The target is the VirK protein of Ralstonia.

Target sequence: MSTHHAFRSLQPALRTALMCAALTALTTAPQLAQAQVAPRLAVSHYDVLRTELFSGIPVTAVFSPSQCPNGQGAGAKAAAPVVHGGFAVRDFLEVEGSNIGFSNQHLTLRPDGTPVLELAQYRVTPDDKATVTVSFLSPLTYQAVSAPQTFQCAIGAGLDFSIGLAGLLRR

Starting minibinder: MSMLVKYFKDQLPDAYDEVLKKYPNLSDDEVLVILMAVKKVKKIGPDNLTDEEREAVKFQILDTVNA

In silico complex, binder last:
Amino acid sequence: MSTHHAFRSLQPALRTALMCAALTALTTAPQLAQAQVAPRLAVSHYDVLRTELFSGIPVTAVFSPSQCPNGQGAGAKAAAPVVHGGFAVRDFLEVEGSNIGFSNQHLTLRPDGTPVLELAQYRVTPDDKATVTVSFLSPLTYQAVSAPQTFQCAIGAGLDFSIGLAGLLRR
Amino acid sequence: MSMLVKYFKDQLPDAYDEVLKKYPNLSDDEVLVILMAVKKVKKIGPDNLTDEEREAVKFQILDTVNA
């Protein structure tokens, strides 16, 4: 497995450079480095989510549309009840380098008693942002019965996951 | 040892050994944060990082081990 022979790695620049960059304790300007970190390098809530999903660890989510920063769909509106929807993330799809997507659906009733199939589509991106699109379909025809609602959320702001390591991640 | 630590030990055995050699008293969670950072660097390619990005990775590791 491993060996201590330094000369066996004549040009191990990739692995040695990676370990030196990762394990060297010397930084001269930590506040500047922190202020300039691109999202692609910081270990994010998305990275923990991705790792737990790909490792087969069960993940649950809570969608709270009123807590999304831009999350009341087209045009902000008051008077809607505050709702929270919890679900297990069961069937996810990654577009590598881009996002993780998953969805669920609920057969429910509008306040007037009309049956509606609510299809929620979730897309989470490496910058810890999330887009949720809720479609409202006829359960008989799967045709839209109203315009979909789109919410711009974030992990920790409208879409929360049961993932670990939160105390160690940068805000 | 958690299942995630075992997963990363199998995926990045040299990085795992180096982390534990340098920081032998880390918790499983601290090891995981460091190995996730290493995996991100490996995927991008260490030669493709800017100097600012190299320093950001070093800062994150120092912040993790000093927590």

Every structure here, and every verdict on binding, is computed rather than measured.

The starting binder is the template until a design outranks it. Its Glu30, on helix 3, grazes target Leu168, and its Phe59, on helix 4, rests against target Gln34. Do the swaps E30F and F59L raise predicted binding?

They don't; they lower it. The design has no reliable bound structure, so contacts cannot say which swap is responsible.

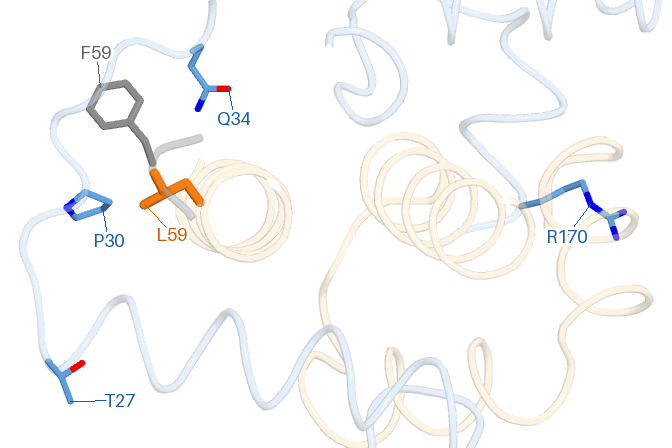
F59L near target Gln34 and Arg170, with the old side chain gray, the new one orange and the target's residues blue. Each close-up shows one of several predicted models, with close polar atoms joined by dashes; the description keeps to bonds found in a majority of the models.

Should E30I with V38W be considered a downgrade, given that binder Glu30 only brushes target Leu168 and binder Val38, also on helix 3, has no lasting contact?

Yes, a predicted downgrade, and the template stays. The new contacts are uncertain, though a hydrophobic residue at position 30 is common to both losses so far.

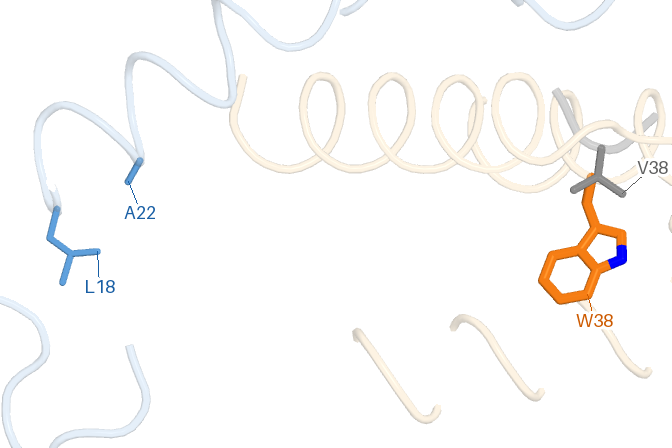
V38W beside target Leu18 and Ala22.

Binder Phe8, on helix 1, leans on target Thr51, while binder Lys43, on helix 3, forms a salt bridge with target Glu96. Is F8R with K43L worth synthesizing for tighter binding?

No, it is expected to bind worse. Its placement is unresolved, but putting a charge at a packing site or removing a salt bridge could each be costly.

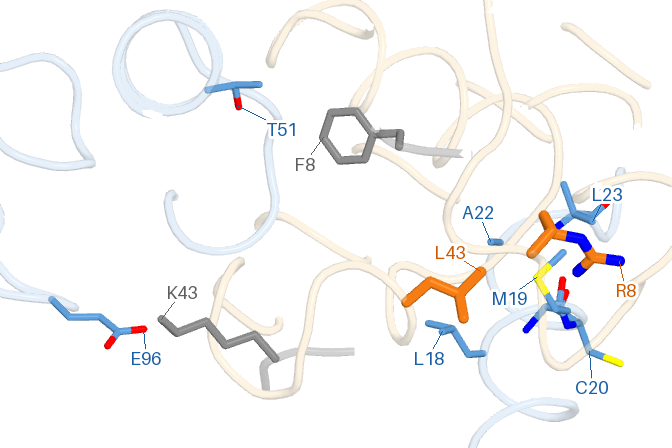
K43L and F8R overlaid on the template's pose, with target residues including Thr51 and Glu96.

On binder helix 4, Glu55 has no consistent partner and Ile61 meets target Ala22. Does E55W with I61M raise binding?

It doesn't; modelled binding falls, and both swaps are dropped. Without a trustworthy pose, the loss goes unexplained.

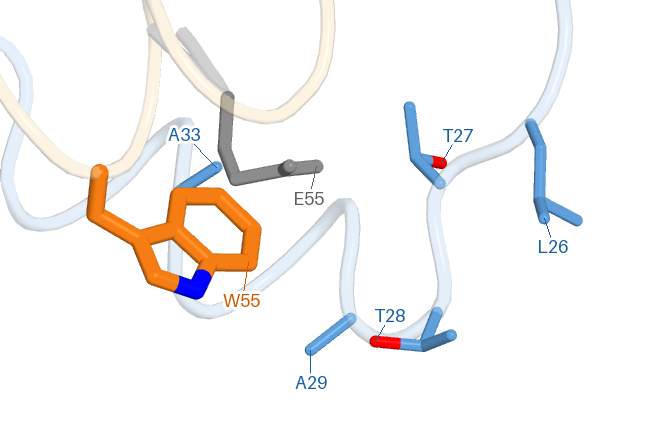
E55W overlaid on the template's pose, near target Leu26, Thr27 and Ala33.

Binder Leu4, on helix 1, lies against target Glu52 and Ile57, and binder Ala56, on helix 4, against target Val37. Is L4A with A56E a downgrade?

Yes, a computed downgrade, with no dependable structure. A carboxylate may sit poorly beside the hydrophobic valine, but its effect cannot be separated from that of trimming the leucine.

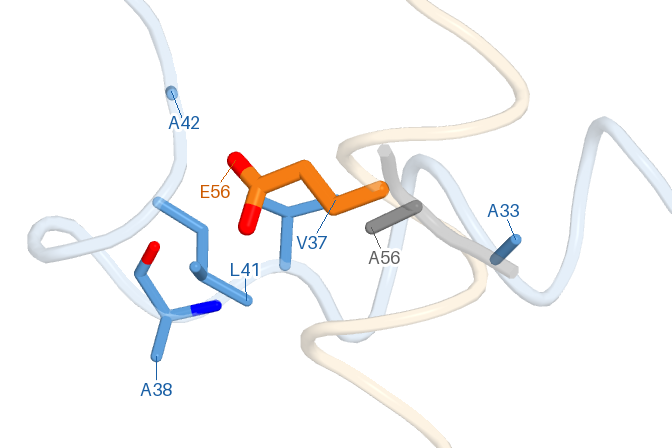
A56E overlaid on the template's pose, near target Val37, Ala38 and Leu41.

Is L4A worth making with Q60I instead? This shortens the same leucine at target Glu52 and Ile57 and replaces binder Gln60, which reaches target Val43 from helix 4.

No, weaker binding is predicted again, and the pose is uncertain. The shared L4A could be at fault, but so could exchanging a flexible amide for a branched hydrocarbon.

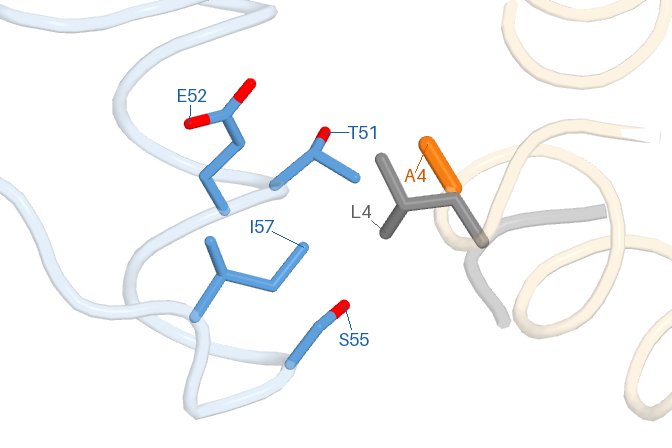
L4A overlaid on the template's pose, among target Thr51, Glu52, Ser55 and Ile57.

Binder Asp14, on helix 2, makes no regular contact, whereas binder Glu53, on helix 4, pairs with target Arg40 and touches target Leu41. Do D14Q and E53W raise binding?

They don't; they lower it in the prediction, so the start remains the template. No clear pose emerges, but tryptophan cannot supply the charge for that salt bridge, a plausible cause.

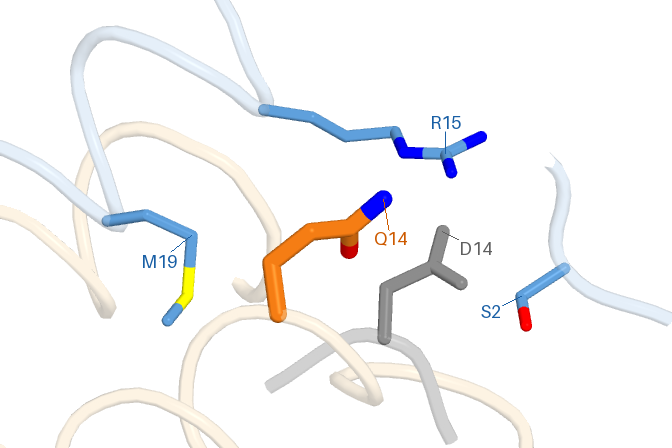
D14Q overlaid on the template's pose, near target Ser2, Arg15 and Met19.

Should L4A with E30Q count as a downgrade? The binder's leucine contacts target Glu52 and Ile57, and its glutamate skims target Leu168.

No, it is a predicted upgrade and becomes the template. Binder Ala4 lightly touches target Thr51, Ser55 and Ile57, and Gln30 still skims target Leu168. The binder shifts, bringing its Tyr7 onto target Phe54 and its Ile44 onto target Leu41. Its Lys22 and Lys40 lose hydrogen bonds to the target backbone at Leu23 and Ala42, and its Lys43 lets go of target Glu96. The new packing may outweigh these losses. L4A has now appeared in both winning and losing designs, so its partner seems to matter.

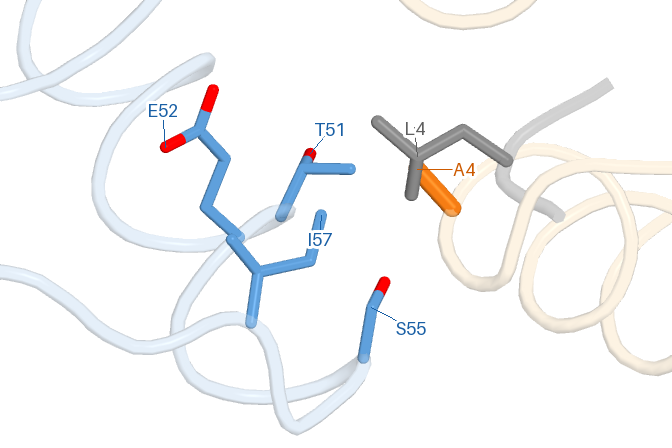
L4A with target Thr51, Glu52, Ser55 and Ile57.

In the binder's loops, Asn48 makes a backbone hydrogen bond to target Arg40, and the terminal Ala67 just reaches target Leu168. Is N48F with A67M worth synthesizing?

No, it is predicted to bind far worse and cannot be placed reliably. Asparagine tolerates backbone angles that phenylalanine disfavors, so a distorted loop is one possibility.

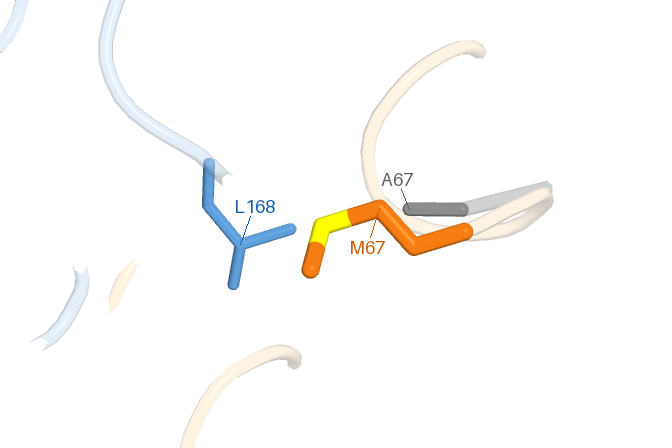
A67M overlaid on the template's pose, beside target Leu168.

Do F8I and D29L raise binding, when binder Phe8 rests on target Thr51 and binder Asp29, on helix 3, rests on target Leu165?

They don't; computed binding is flat, and the template is kept. In a shifted pose, Ile8 has no stable contact, while Leu29 spans target Leu165 and Leu168. Binder Ala4, Tyr7 and Lys40 pick up target Glu52, Thr51 and Val43, respectively. Gains and losses may cancel.

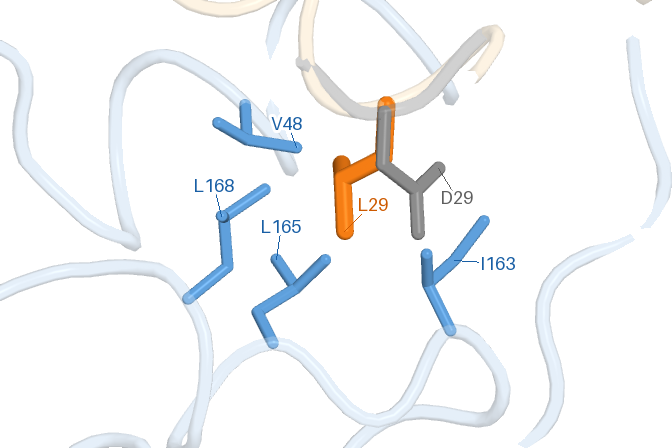
D29L near target Leu165 and Leu168, with the old binder overlaid on the new pose.

Binder Met36, on helix 3, nestles among target Val43, Asp47 and Val48, while binder Phe59 now lacks a steady partner. Is M36I with F59R a downgrade?

No, a modelled upgrade, and both swaps join the template. Ile36 keeps the same neighbors, and Arg59 finds no steady partner either. As the pose adjusts, binder Val33 gains target Leu169 and binder Lys40 regains its hydrogen bond to target Ala42. The stiffer isoleucine may seat the helix better, or arginine may suit an exposed position better than phenylalanine.

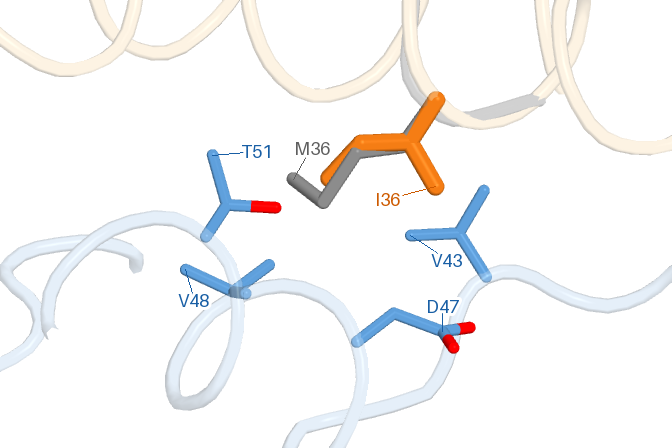
M36I among target Val43, Asp47 and Val48, with the old binder overlaid on the new pose.

Binder Tyr7 lies on target Phe54 and Ser55. Binder Lys40 runs along target Leu41 and Asp47, forming a salt bridge with the latter and a hydrogen bond to the backbone of target Ala42. Is Y7N with K40D worth making?

No, far weaker binding is expected, with no credible pose. Aspartate would probably repel target Asp47, and losing the aromatic ring may add to the damage.

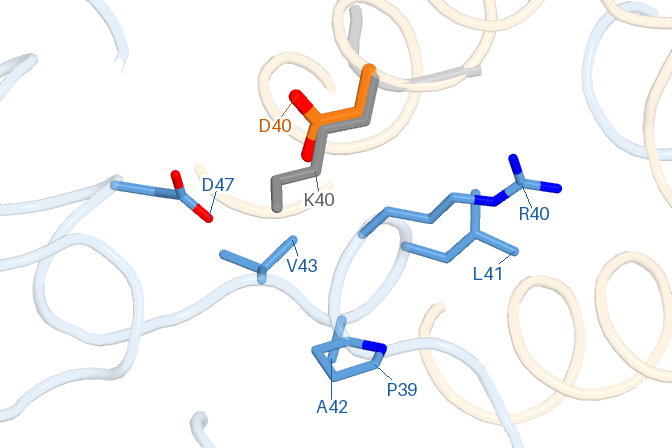
K40D overlaid on the template's pose, near target Leu41, Ala42 and Asp47.

Does Y23I with K40E raise binding? Binder Tyr23 sits in a loop without persistent target contact, and binder Lys40 holds target Leu41, Ala42 and Asp47 as before.

It doesn't; predicted binding drops steeply, and the template stands. The contacts are unresolved, but both acids at position 40 accompany large losses, which points toward the lysine without isolating it.

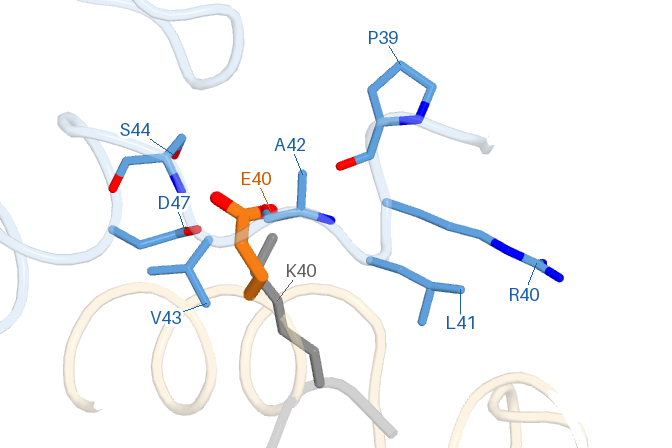
K40E overlaid on the template's pose, near target Leu41, Ala42 and Asp47.

On binder helix 1, Met3 touches target Ile57 and Phe8 touches target Thr51. Should M3E with F8L be considered a downgrade?

No, it is a large predicted upgrade and the new template. The pose shifts, yet Glu3 and Leu8 keep the same partners, so the contacts don't explain the gain. Leucine may simply fit this spot better than the bulkier ring.

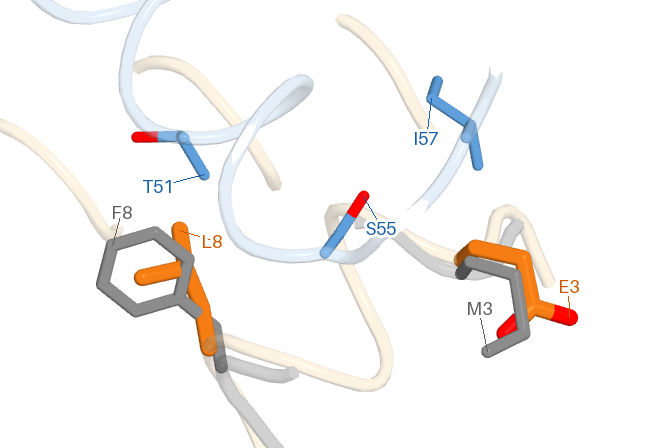
M3E and F8L with target Thr51, Ser55 and Ile57.

Binder Thr50, in a loop, has no regular partner, and binder Asp63, on helix 4, forms a salt bridge with target Arg170. Is T50S with D63E worth synthesizing?

Probably not; modelled binding looks unchanged, and neither swap is kept. The binder moves, and neither Ser50 nor Glu63 engages the target steadily, suggesting that this salt bridge contributes little.

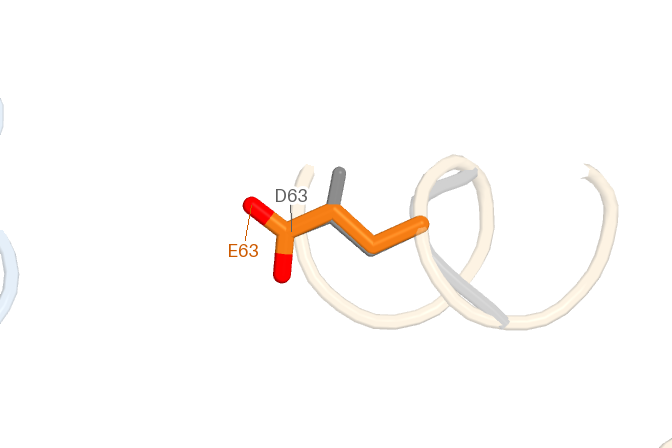
D63E with the old binder overlaid on the new pose and no target residue close enough to draw.

On binder helix 4, Val57 presses on target Leu41 and Thr64 grazes target Leu168. Do V57M and T64V raise binding?

They don't; the prediction is flat, so the template stays. Met57 only brushes target Leu41, and Val64 still grazes target Leu168. Binder Ile44 leaves target Leu41, but binder Gln60 gains a hydrogen bond to that residue's backbone, which may compensate.

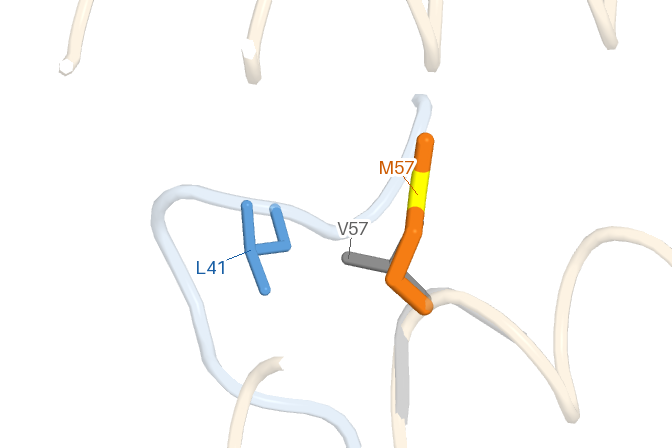
V57M beside target Leu41, with the old binder overlaid on the new pose.

Binder Glu3 contacts target Ile57, while binder Gln60 lies against target Val43 and hydrogen-bonds to its backbone. Is E3M with Q60M a downgrade?

No, it is predicted to be essentially a lateral move, and is not carried forward. Met3 still meets target Ile57. Met60 forfeits the hydrogen bond but covers target Ala42 and Val43, and binder Arg59 reaches target Gln34. Restoring Met3 at no apparent cost hints that F8L drives the earlier gain, though Q60M could be masking a loss.

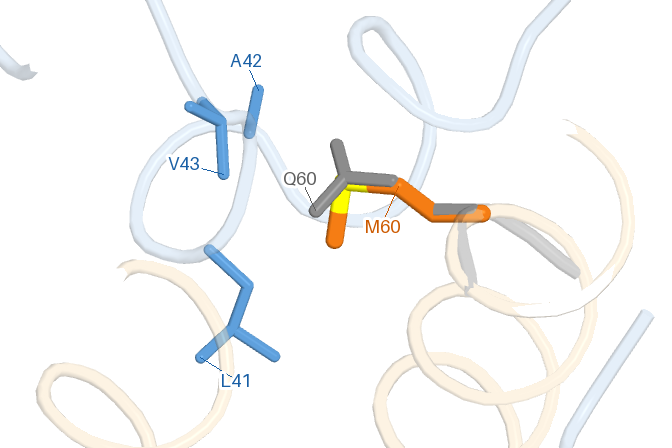
Q60M near target Leu41, Ala42 and Val43, with the old binder overlaid on the new pose.

Binder Tyr7 spreads across target Thr51, Phe54 and Ser55, and binder Asp63 pairs with target Arg170. Is Y7N with D63W worth making for tighter binding?

No, it is expected to bind worse. Asn7 retains only a faint touch on target Ser55, while Trp63 settles on target Gly167 and Leu168. In the shifted pose, binder Val33 gains target Leu165 and binder Gln60 hydrogen-bonds to the backbone of target Leu41. Since the salt bridge seems dispensable, the missing tyrosine ring is the likelier cause.

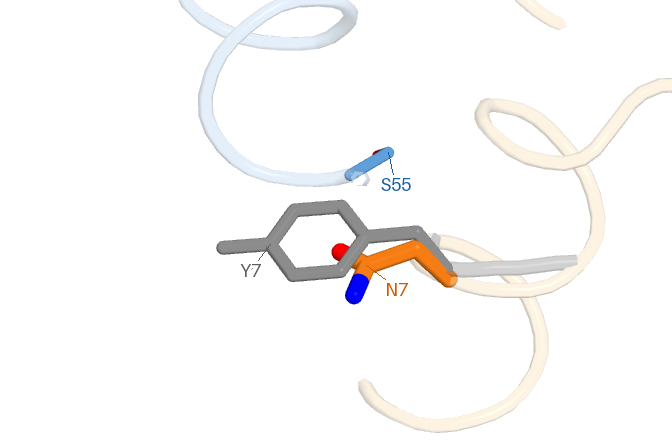
Y7N beside target Ser55, with the old binder overlaid on the new pose.

The best design overall carries M3E, L4A, F8L, E30Q, M36I and F59R, has a confidently modelled interface, and is predicted to bind far better than the start.

Its sequence: MSEAVKYLKDQLPDAYDEVLKKYPNLSDDQVLVILIAVKKVKKIGPDNLTDEEREAVKRQILDTVNA

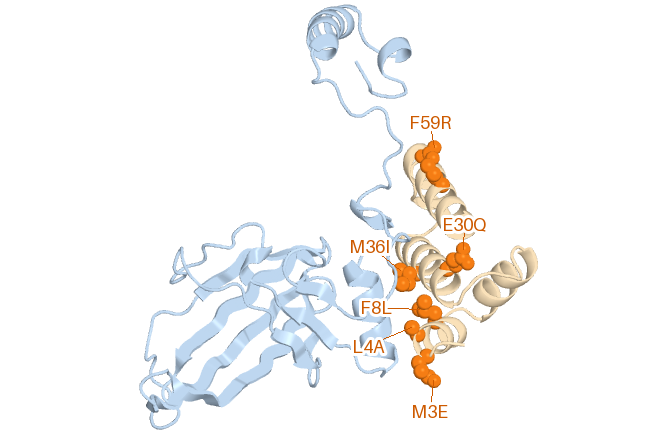
The whole final complex, with the target pale blue, the binder pale orange and the side chains that differ from the start as orange spheres.

The predictions favor a binder anchored by helix 3. It has lysine at position 40 to meet target Asp47 and the backbone of target Ala42, isoleucine at 36 against target Val43 and Val48, and valine at 33 against target Leu168 and Leu169. On helix 1, they favor an aromatic residue at 7 over target Thr51, Phe54 and Ser55, and leucine at 8, while position 3 appears to accept glutamate or methionine. Alanine at 4 is favored in combination with glutamine at 30. Hydrophobic binder residues at 44, 49 and 57 surround target Leu41, and binder Glu53 and the Asn48 loop hold target Arg40.

The main things to avoid are an acid at binder position 40 and the pairing of N48F with A67M. Losing binder Tyr7 or Glu53, placing arginine at 8 or glutamate at 56, and making position 30 hydrophobic also accompany weaker predicted binding. Because every swap comes with a partner, each preference for a single position remains an inference.